# Shaping an antibody against ribosomal protein mL49

How does an antibody hold a protein surface on which acidic side chains lie among polar and nonpolar ones? Carboxylates give up their water reluctantly and need partners in return, while the nonpolar groups beside them are best kept covered. That is the problem posed by this site on the large ribosomal subunit protein mL49 from Choanephora cucurbitarum, and the binder facing it is an antibody Fv. Every structure and binding outcome here is computed by a prediction model, and none is measured.

Target sequence, possibly one domain of the protein: MLRHIAQSTFQSTKRFYSTPAYTISRTTNKGLPVYSEYKNGNTRLLTIIRRIQGDSNALAKDLVNDFPEAVVQVKPTTKHVVIKGNHVNEIKEWLISKGF

Starting Fv: VH: EVQLQESGPGLAKPSQTLSLTCSVTGSSSSLQKWNWIRKFPGNKLEYMGYIRYSGNTEYNPSLKSQISITRDTSKNHYYLQLNSVTTEDTATYYCARKVMKRAILDVWGTGTTVTVSS VL: DIVLTQSPASLPVSLGQRATISCRASKSLSLNGKNLLHWYQQKPGQPPKPLIYLASKLQSGVPARFSGSGSGTDFTLNIHPVEEEDAATYYCQHSVDPPRTFGGGTKLEIK

Predicted structure:
């Protein structure tokens, strides 16, 4: 039976055949951990990538290489990758294209 | 191959709302932005704004009170609405695609000329 | 708003010579070590076509006689050797912040 979940899981697991600098764990519902967040009373919108294992700075570098106009920050405490603006859908599609 | 084509009224009167359509054929993705640009008499280009597949928009602040960019994803159409036009809105209007990796408007429509006169 | 000032406004040039077009920004266009400055060509009766992205990278299908250089606030488009088909208006554009403004254009004319 053909399903999106099976294809997404397959793509996520089949891209790694060496030790990657980072990985991203999907949620228990097989969703990518990319969320929007409002700051300063809803005047600043951010996109946040969570559940990053390994080098979050490497993820941020890959992101700016593929999205040269992106304003990206790695949170020092949580190691989450934060992008200015609402880009949830674009970041999810990009992560899928990277094999996650 | 992606192709873009604008359509519009050709002629509008001052104070009317200008409505234009960008028809897109070929493959597209949420990693692309659909932009509107206009060229005035005298060859000056003005960036007007974009819409993403998600519906999120960015507008030129100078147009923010007049402009609306929307989309119909089932038709792969993108719409420009410009309220309360004046003769200074006479221009050739283009839609154009921006791809994420190159940060450049890589595919343009052929343009549609709109003249605003009484 | 970031202002892009192109010079010259009109550039007459002979076939086979070098054309040099300048774009100066009122604010640095550098972000993440990249210069967010792009060049377009527009021939009469046609829409603009992309030439150069990120200051110096050649768009697919663009001849190698086109090149871009510069950083920060000062950028240059070079065409060498100039060919008949290069008669057009050339525009720079930045994509740092909204509005993503264009330069005023440079009209290249073949003498």
């Amino acid at each position: 039976m053909l399903r999106h979940i099976a294809q997404s899981t397959f793509q996520s697991t089949k891209r790694f055949y060496s030790t990657p600098a980072y990985t991203i764990s999907r949620t228990t519902n097989k969703g990518l951990p990319v969320y929007s967040e409002y700051k300063n009373g809803n005047t600043r919108l951010l996109t946040i990538i969570r559940r990053i294992q390994g080098d979050s700075n490497a993820l941020a570098k890959d992101l700016v290489n593929d999205f040269p106009e992106a304003v990206v920050q790695v949170k020092p405490t949580t190691k989450h990758v934060v992008i200015k603006g609402n880009h949830v859908n674009e970041i999810k599609e990009w992560l899928i294209s990277k094999g996650f | 191959e992606v192709q873009l084509q604008e359509s519009g009224p050709g002629l509008a009167k001052p104070s009317q709302t200008l409505s234009l359509t960008c028809s897109v054929t070929g493959s597209s993705s949420s990693l692309q932005k659909w932009n509107w640009i206009r060229k005035f008499p005298g060859n000056k280009l003005e960036y007007m704004g974009y819409i993403r597949y998600s519906g999120n928009t960015e507008y030129n602040p100078s147009l923010k009170s007049q402009i609306s960019i929307t989309r119909d994803t089932s038709k792969n159409h993108y719409y420009l609405q410009l309220n309360s036009v004046t003769t200074e809105d006479t221009a050739t209007y283009y839609c154009a695609r921006k791809v994420m990796k190159r940060a450049i408007l890589d595919v343009w429509g052929t343009g549609t000329t709109v003249t605003v006169s009484s | 708003d970031i202002v892009l000032t192109q010079s010259p406004a009109s550039l007459p040039v002979s076939l086979g010579q070098r054309a040099t077009i300048s774009c100066r920004a009122s604010k640095s266009l550098s972000l993440n070590g990249k210069n967010l400055l792009h060049w377009y060509q527009q021939k009469p009766g046609q829409p603009p076509k992309p030439l150069i992205y990120l200051a110096s990278k050649l768009q697919s299908g663009v001849p190698a006689r086109f090149s871009g250089s510069g950083s920060g606030t000062d950028f240059t488009l070079n065409i060498h050797p100039v060919e008949e088909e290069d008669a057009a208006t050339y525009y720079c554009q930045h994509s740092v912040d909204p509005p993503r403004t264009f330069g005023g254009g440079t009209k290249l004319e073949i003498k």

Residues are numbered sequentially along each chain, without an antibody numbering scheme. Binder residues are labelled heavy-chain or light-chain, and all others belong to the target. The site includes Val64 to Val71, running from a helix through a loop into a strand, along with loop residues Asn86 and His87 and helical residues Asn89, Glu90 and Glu93. Each mutant is built on and compared with the parent, meaning the best design so far.

## Light-chain S95E

Would the S95E mutant outcompete the parent for the target?

Result: No, it is predicted to lose, and the parent stays. Light-chain Ser95, in CDR-L3, hydrogen-bonds to the target's Glu69. Glutamate still touches Glu69, but it gives up that bond and brings a second negative charge close, so repulsion is a likely cause.

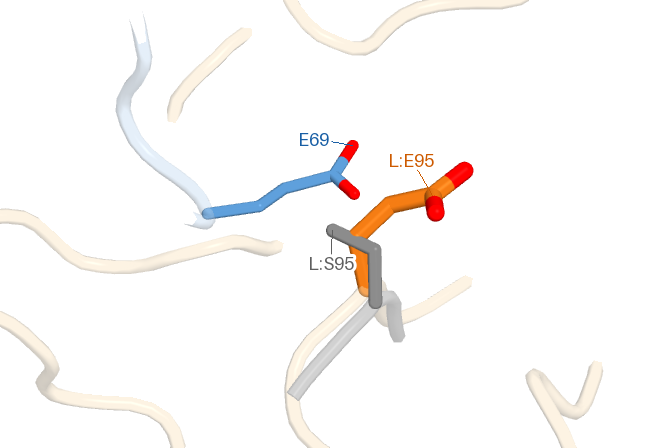
Light-chain S95E beside target Glu69, with the old side chain gray, the new one orange and the target's residues blue. Only one of the repeated predictions is pictured each time, with dashes for its possible hydrogen bonds; the text follows the consensus of the predictions, so the two can differ.

## Heavy-chain M100Y

Would ordering M100Y give a better binder than the parent?

Result: Yes, a better binder by prediction, and it becomes the parent. Heavy-chain Met100, in CDR-H3, rests against the target's Phe67, and so does tyrosine. A rigid ring may suit this aromatic neighbour better than a flexible methionine, though the shared contact alone does not explain the gain.

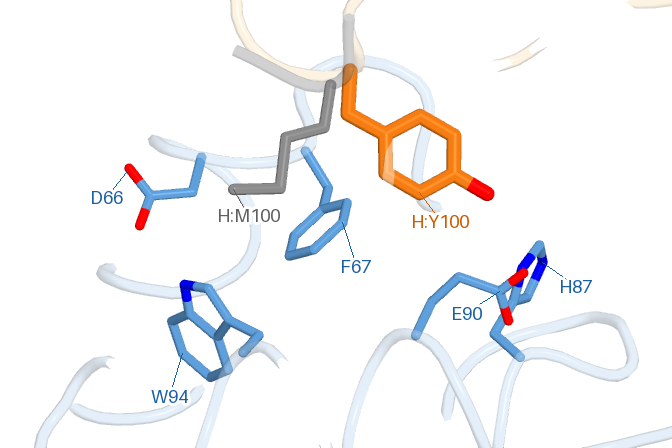
Heavy-chain M100Y with target Asp66, Phe67, His87, Glu90 and Trp94.

## Heavy-chain L31Y

Is L31Y harmful or helpful?

Result: Neither, apparently; predicted binding is about the same, and the leucine stays. Heavy-chain Leu31, in CDR-H1, lies against Phe67, Glu90 and Glu93. Tyrosine leaves Phe67, keeps both glutamates, reaches Trp94 and hydrogen-bonds to the backbone of Glu93 and Trp94. Heavy-chain Lys98 also gains packing against Glu69. The new contacts may merely offset the lost one.

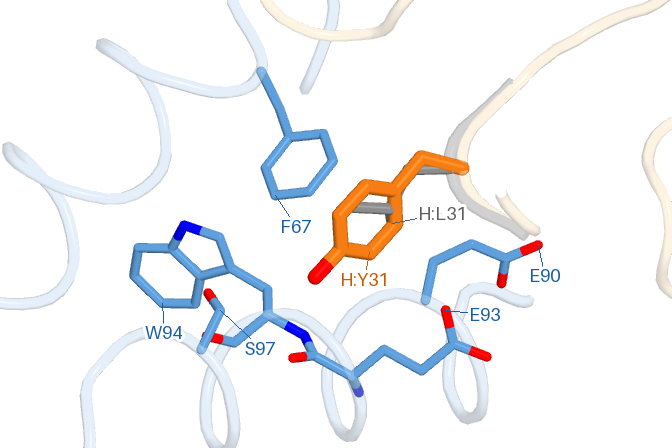
Heavy-chain L31Y with target Phe67, Glu90, Glu93, Trp94 and Ser97.

## Heavy-chain S30M

In deciding which designs to keep, should we expect S30M to bind worse than the parent?

Result: Yes, far worse in the prediction, so it is dropped. Heavy-chain Ser30, in CDR-H1, hydrogen-bonds to Glu93. Methionine is larger and has no hydroxyl to donate, and either difference could matter. The mutant cannot be placed reliably on the target, so its contacts are unknown.

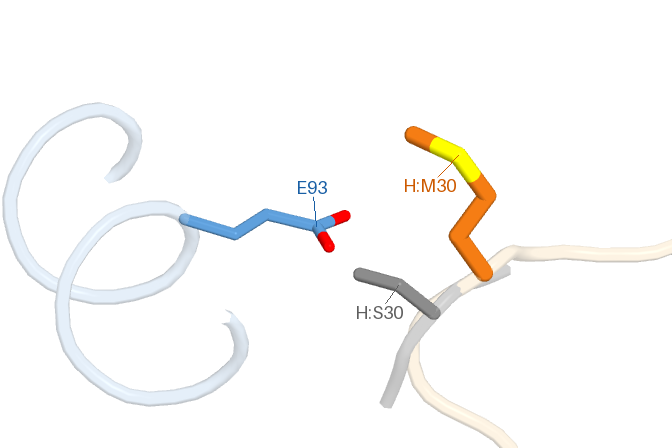
Heavy-chain S30M near target Glu93, with the mutant laid onto the parent's pose.

## Heavy-chain K33Y with light-chain K34F

How is binding affected by K33Y/K34F?

Result: Positively, according to the model, and both replacements carry forward. In CDR-H1, the salt bridge from heavy-chain Lys33 to Glu69 becomes a hydrogen bond from tyrosine. In CDR-L1, light-chain Lys34 hydrogen-bonds to Asn65 and touches Pro68, whereas phenylalanine lies against both. Heavy-chain Lys101 also gains a backbone-to-backbone hydrogen bond with Asp66.

Aromatic rings often sit well against proline, which may help here, but neither replacement can be credited alone. Even on an acidic surface, a design can shed positive charge and improve.

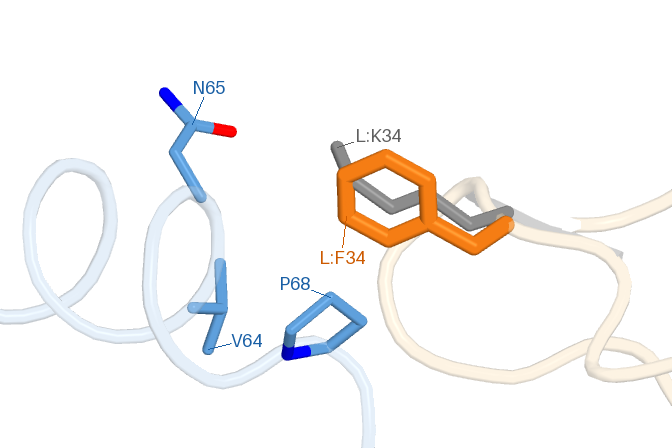
Light-chain K34F with target Val64, Asn65 and Pro68.

## Heavy-chain Y33F

Would Y33F strengthen the binder's grip on the target?

Result: No, predicted binding stays roughly where it is, and the tyrosine is kept. Without the hydroxyl of heavy-chain Tyr33, the ring loses its hydrogen bond to Glu69 and only grazes that residue. The bond seems dispensable, perhaps because Glu69 has other partners, including heavy-chain Lys98 and light-chain Ser95.

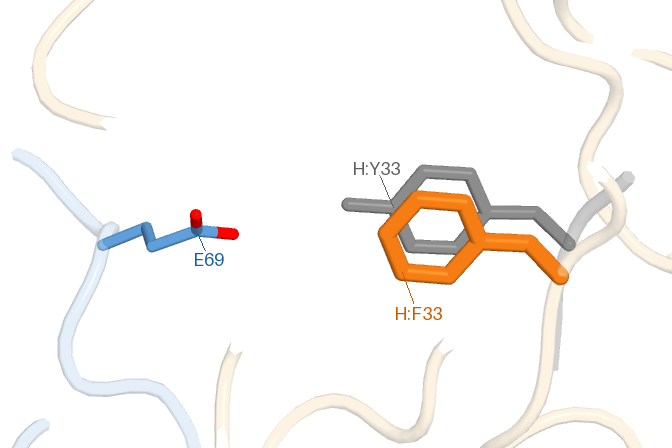
Heavy-chain Y33F beside target Glu69.

## Heavy-chain S29N/L31D/S54T

Would the S29N/L31D/S54T mutant outcompete the parent?

Result: No, it is predicted to lose by a wide margin and is discarded. In CDR-H1, heavy-chain Asp31 gives up the leucine's contacts with Phe67 and Glu93 and sets a negative charge against Glu90. Heavy-chain Ser29 brushes Glu93, and heavy-chain Ser54, in CDR-H2, touches Asn89, but neither of their replacements holds a steady contact.

Heavy-chain Ser30 also loses its hydrogen bonds to Glu93, and heavy-chain Tyr33 its bond to Glu69. New contacts from heavy-chain Tyr53 to Glu90 and heavy-chain Lys101 to Phe67 do not compensate. Repulsion is a reasonable suspect, although the replacements are not separated.

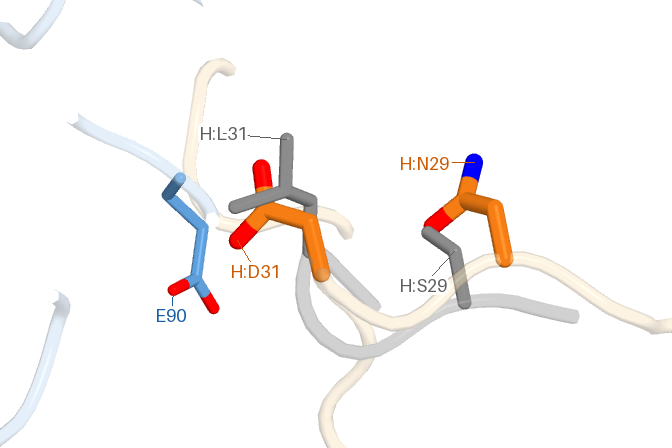
Heavy-chain L31D and S29N with target Glu90, the parent being laid onto the mutant's pose.

## Heavy-chain L31M/K101R

Would ordering L31M/K101R give a better binder than the parent?

Result: No, the prediction is for an equivalent binder, so the parent stands. Heavy-chain Met31 keeps the leucine's contact with Phe67 but not those with Glu90 and Glu93. In CDR-H3, heavy-chain Arg101 reproduces the lysine's salt bridge and backbone hydrogen bond with Asp66. Each replacement preserves its chemical class, which plausibly explains the tie.

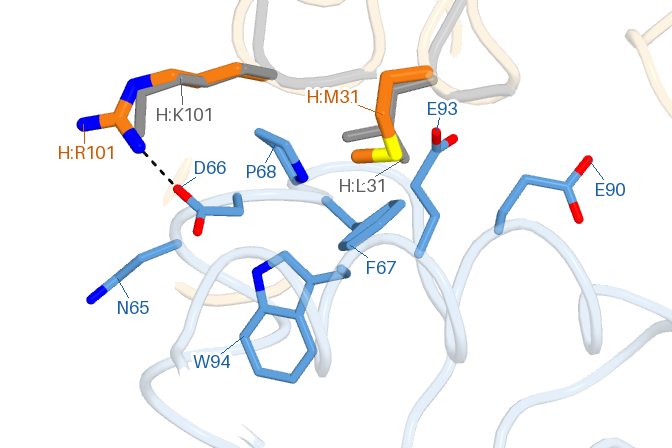
Heavy-chain L31M/K101R with target Asn65, Asp66, Phe67, Pro68, Glu90, Glu93 and Trp94.

## Heavy-chain L31Q/N56K with light-chain L36R

Is L31Q/N56K/L36R harmful or helpful?

Result: Very harmful to predicted binding, and none of it is kept. In the parent, heavy-chain Leu31 covers Phe67, Glu90 and Glu93, and heavy-chain Asn56, in CDR-H2, hydrogen-bonds to the Asn86 backbone. Light-chain Leu36, in CDR-L1, lies against Pro68 and Glu69. The mutant has no trustworthy binding geometry to inspect. Turning both leucines polar may spoil the cover over Phe67 and Pro68, and the added positive charge brings no evident rescue.

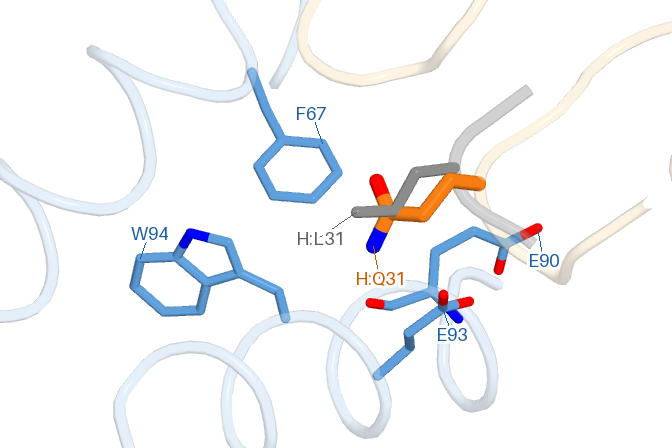
Heavy-chain L31Q laid onto the parent's pose, with target Phe67, Glu90, Glu93 and Trp94.

## Heavy-chain Y53L/N56V/Y100V

Should we expect Y53L/N56V/Y100V to bind worse than the parent?

Result: No, it is expected to bind better, and it becomes the parent. In CDR-H2, heavy-chain position 53 has no lasting target contact before or after, while heavy-chain Val56 rests against Asn86 in place of the asparagine's hydrogen bond. Heavy-chain Tyr100 touches Glu90 as well as Phe67 in the parent, and valine keeps only Phe67. The hydrogen bonds from heavy-chain Tyr33 to Glu69 and from the heavy-chain Lys101 backbone to Asp66 also disappear.

These contacts do not explain the gain, and no single replacement can claim it. Evidently Phe67 does not require an aromatic partner at position 100.

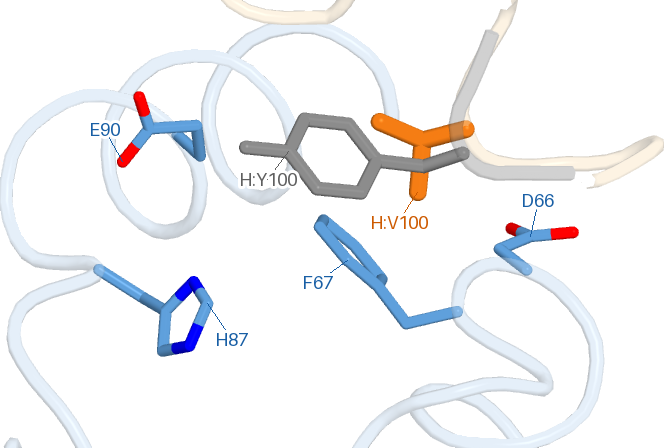
Heavy-chain Y100V with target Asp66, Phe67, His87 and Glu90.

## Light-chain F34V/S95T

How is binding affected by F34V/S95T?

Result: Very negatively in the prediction, so the parent stays. Light-chain Phe34 spans Asn65 and Pro68, and light-chain Ser95 hydrogen-bonds to Glu69. Valine has less reach than the ring, and threonine adds a methyl group that could crowd its hydroxyl. The model settles on no dependable complex, so either replacement, or both, may be responsible.

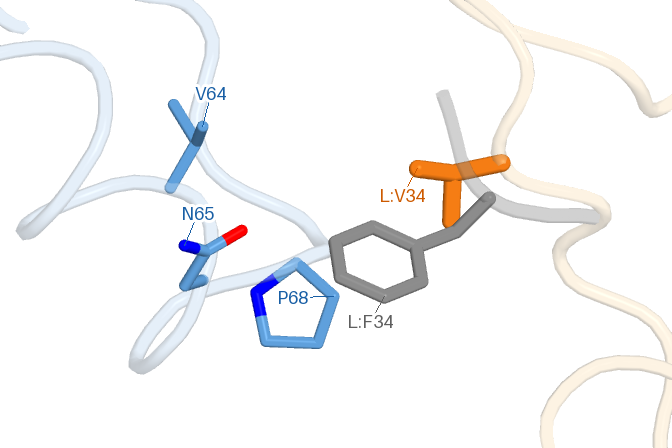
Light-chain F34V laid onto the parent's pose, with target Val64, Asn65 and Pro68.

## Light-chain F34I

Would F34I strengthen the binder's grip on the target?

Result: No, it greatly weakens the predicted grip and is dropped. Light-chain Ile34 keeps Pro68 but trades Asn65 for Val64. Light-chain Asn32 loses its hydrogen bond to the Pro68 backbone, and heavy-chain Ser54 and Val56 come away from Asn89 and Asn86.

This lone replacement shows that being hydrophobic is not enough here. The flat ring may help seat the whole Fv, and its loss could also account for the F34V/S95T result.

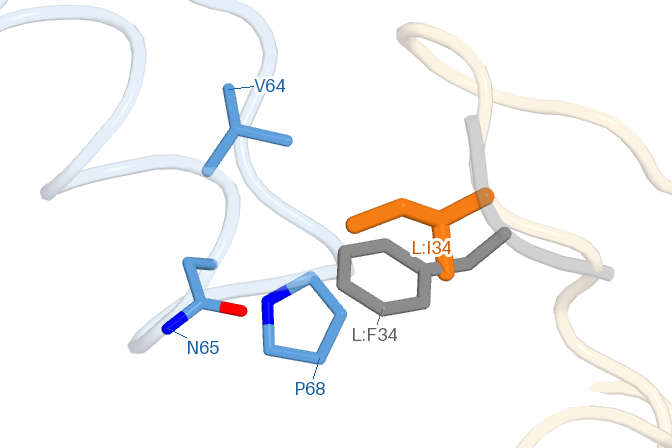
Light-chain F34I with target Val64, Asn65 and Pro68.

## Heavy-chain R52T with light-chain L31Y

Would the R52T/L31Y mutant outcompete the parent?

Result: No, it is predicted to fall far behind and is set aside. Heavy-chain Arg52, in CDR-H2, forms a salt bridge with Glu90, hydrogen-bonds to His87 and the Asn86 backbone, and lies against His87 and Glu90. Threonine has neither its length nor its charge. Light-chain Leu31, in CDR-L1, touches Glu69, where tyrosine might be too bulky. The mutant's placement is too uncertain to tell these explanations apart.

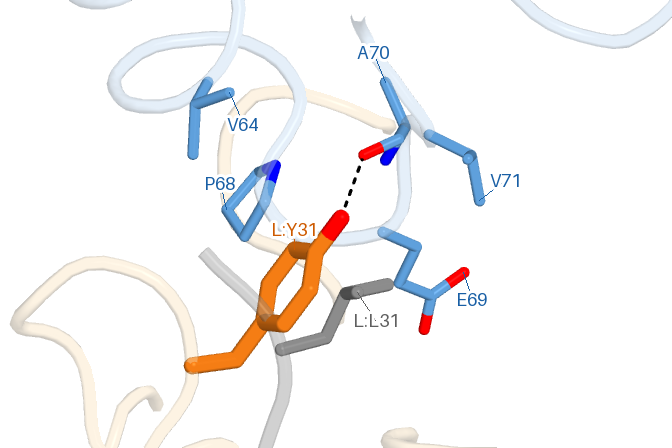
Light-chain L31Y with target Val64, Pro68, Glu69, Ala70 and Val71.

## Heavy-chain S54Y with light-chain F34L

Would ordering S54Y/F34L give a better binder than the parent?

Result: No, a worse binder by prediction, and the parent remains. Heavy-chain Tyr54 keeps the serine's contact with Asn89 and adds a hydrogen bond to Glu93. Light-chain Leu34 holds Pro68 but loses Asn65, and light-chain Asn32 again loses its bond to the Pro68 backbone. The resemblance to F34I points toward the missing ring, though the tyrosine's own effect is unknown.

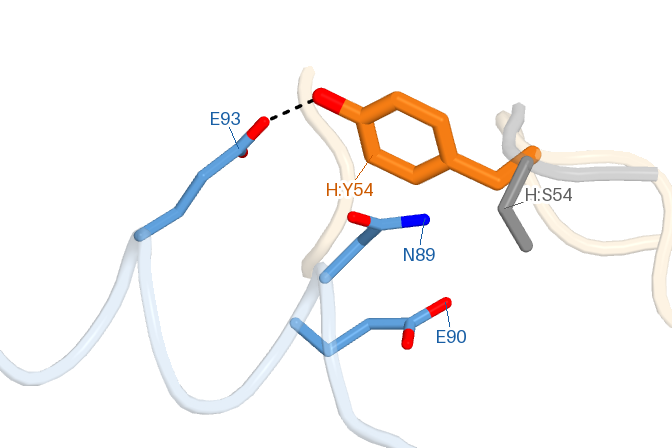
Heavy-chain S54Y with target Asn89, Glu90 and Glu93.

## Heavy-chain R52L with light-chain L36P

Is R52L/L36P harmful or helpful?

Result: Harmful, as modelled, so neither is kept. Heavy-chain Leu52 still touches Glu90 but cannot make the arginine's salt bridge or hydrogen bonds. Light-chain Pro36 only skims Pro68, whereas leucine covers both Pro68 and Glu69. Each replacement thins a different part of the interface, and both may contribute.

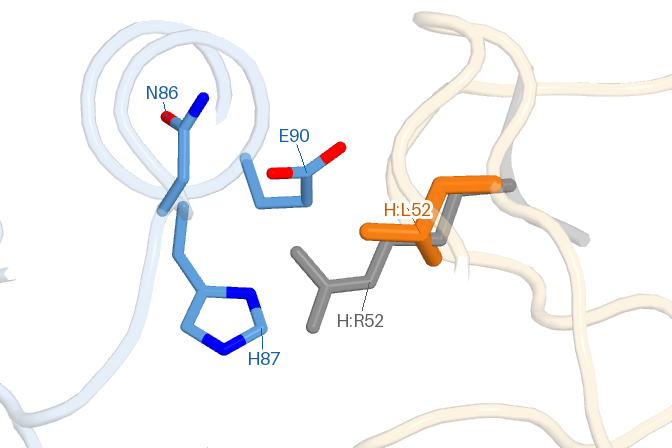
Heavy-chain R52L with target Asn86, His87 and Glu90.

## Heavy-chain R52E

Should we expect R52E to bind worse than the parent?

Result: Yes, it is predicted to bind worse, and the arginine stays. Heavy-chain Glu52 loses the links to Asn86 and His87 and turns the salt bridge with Glu90 into a meeting of like charges. Heavy-chain Tyr33 now touches and hydrogen-bonds to Glu90, without making up the difference. Since the neutral replacements also appear in weaker mutants, the lost arginine network probably matters in addition to any repulsion.

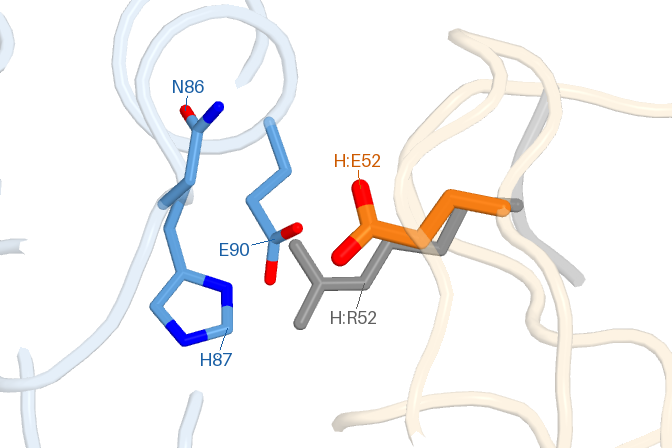
Heavy-chain R52E with target Asn86, His87 and Glu90.

## The resulting design

The best design is the Y53L/N56V/Y100V mutant. Relative to the start, it carries heavy-chain K33Y/Y53L/N56V/M100V and light-chain K34F. It is predicted to bind far better than the starting Fv, and its interface is modelled with confidence.

Final Fv: VH: EVQLQESGPGLAKPSQTLSLTCSVTGSSSSLQYWNWIRKFPGNKLEYMGYIRLSGVTEYNPSLKSQISITRDTSKNHYYLQLNSVTTEDTATYYCARKVVKRAILDVWGTGTTVTVSS VL: DIVLTQSPASLPVSLGQRATISCRASKSLSLNGFNLLHWYQQKPGQPPKPLIYLASKLQSGVPARFSGSGSGTDFTLNIHPVEEEDAATYYCQHSVDPPRTFGGGTKLEIK

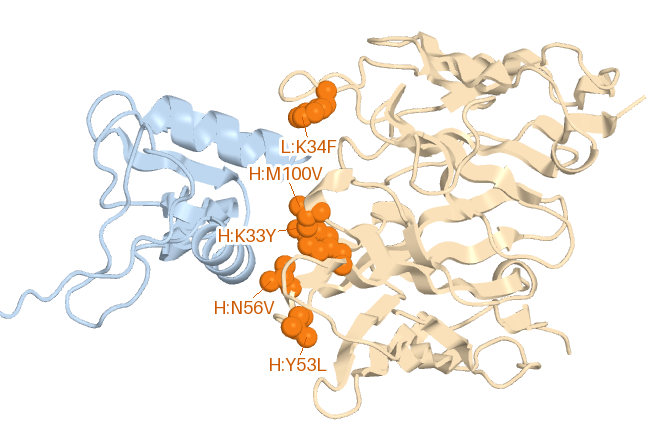
The whole final complex, with the target pale blue, the binder pale orange and the side chains that differ from the start as orange spheres.

## What this target wants from a binder

The predictions favor well-placed donors and positive charges at the carboxylates. Glu93 takes the small hydroxyl of heavy-chain Ser30, and Glu90 takes heavy-chain Arg52, which also reaches Asn86 and His87. Single replacements support both choices. Glu69 is met by light-chain Ser95 and by salt bridges from heavy-chain Lys98 and light-chain Arg100, the latter two untested. Asp66 appears to accept lysine or arginine at heavy-chain position 101.

Between these charges, the predictions favor nonpolar cover. Asn65 and Pro68 are best served by phenylalanine at light-chain position 34, with light-chain Leu36 alongside. Phe67 is covered by heavy-chain Leu31 and Val100, with some latitude: position 31 tolerates tyrosine and, in a paired change, methionine. Heavy-chain position 33 does equally well with tyrosine or phenylalanine.

The predictions disfavor acidic side chains facing Glu69 or Glu90, methionine in place of heavy-chain Ser30, and branched aliphatic substitutes for light-chain Phe34. Extra hydrogen bonds or positive charges do not by themselves guarantee better predicted binding.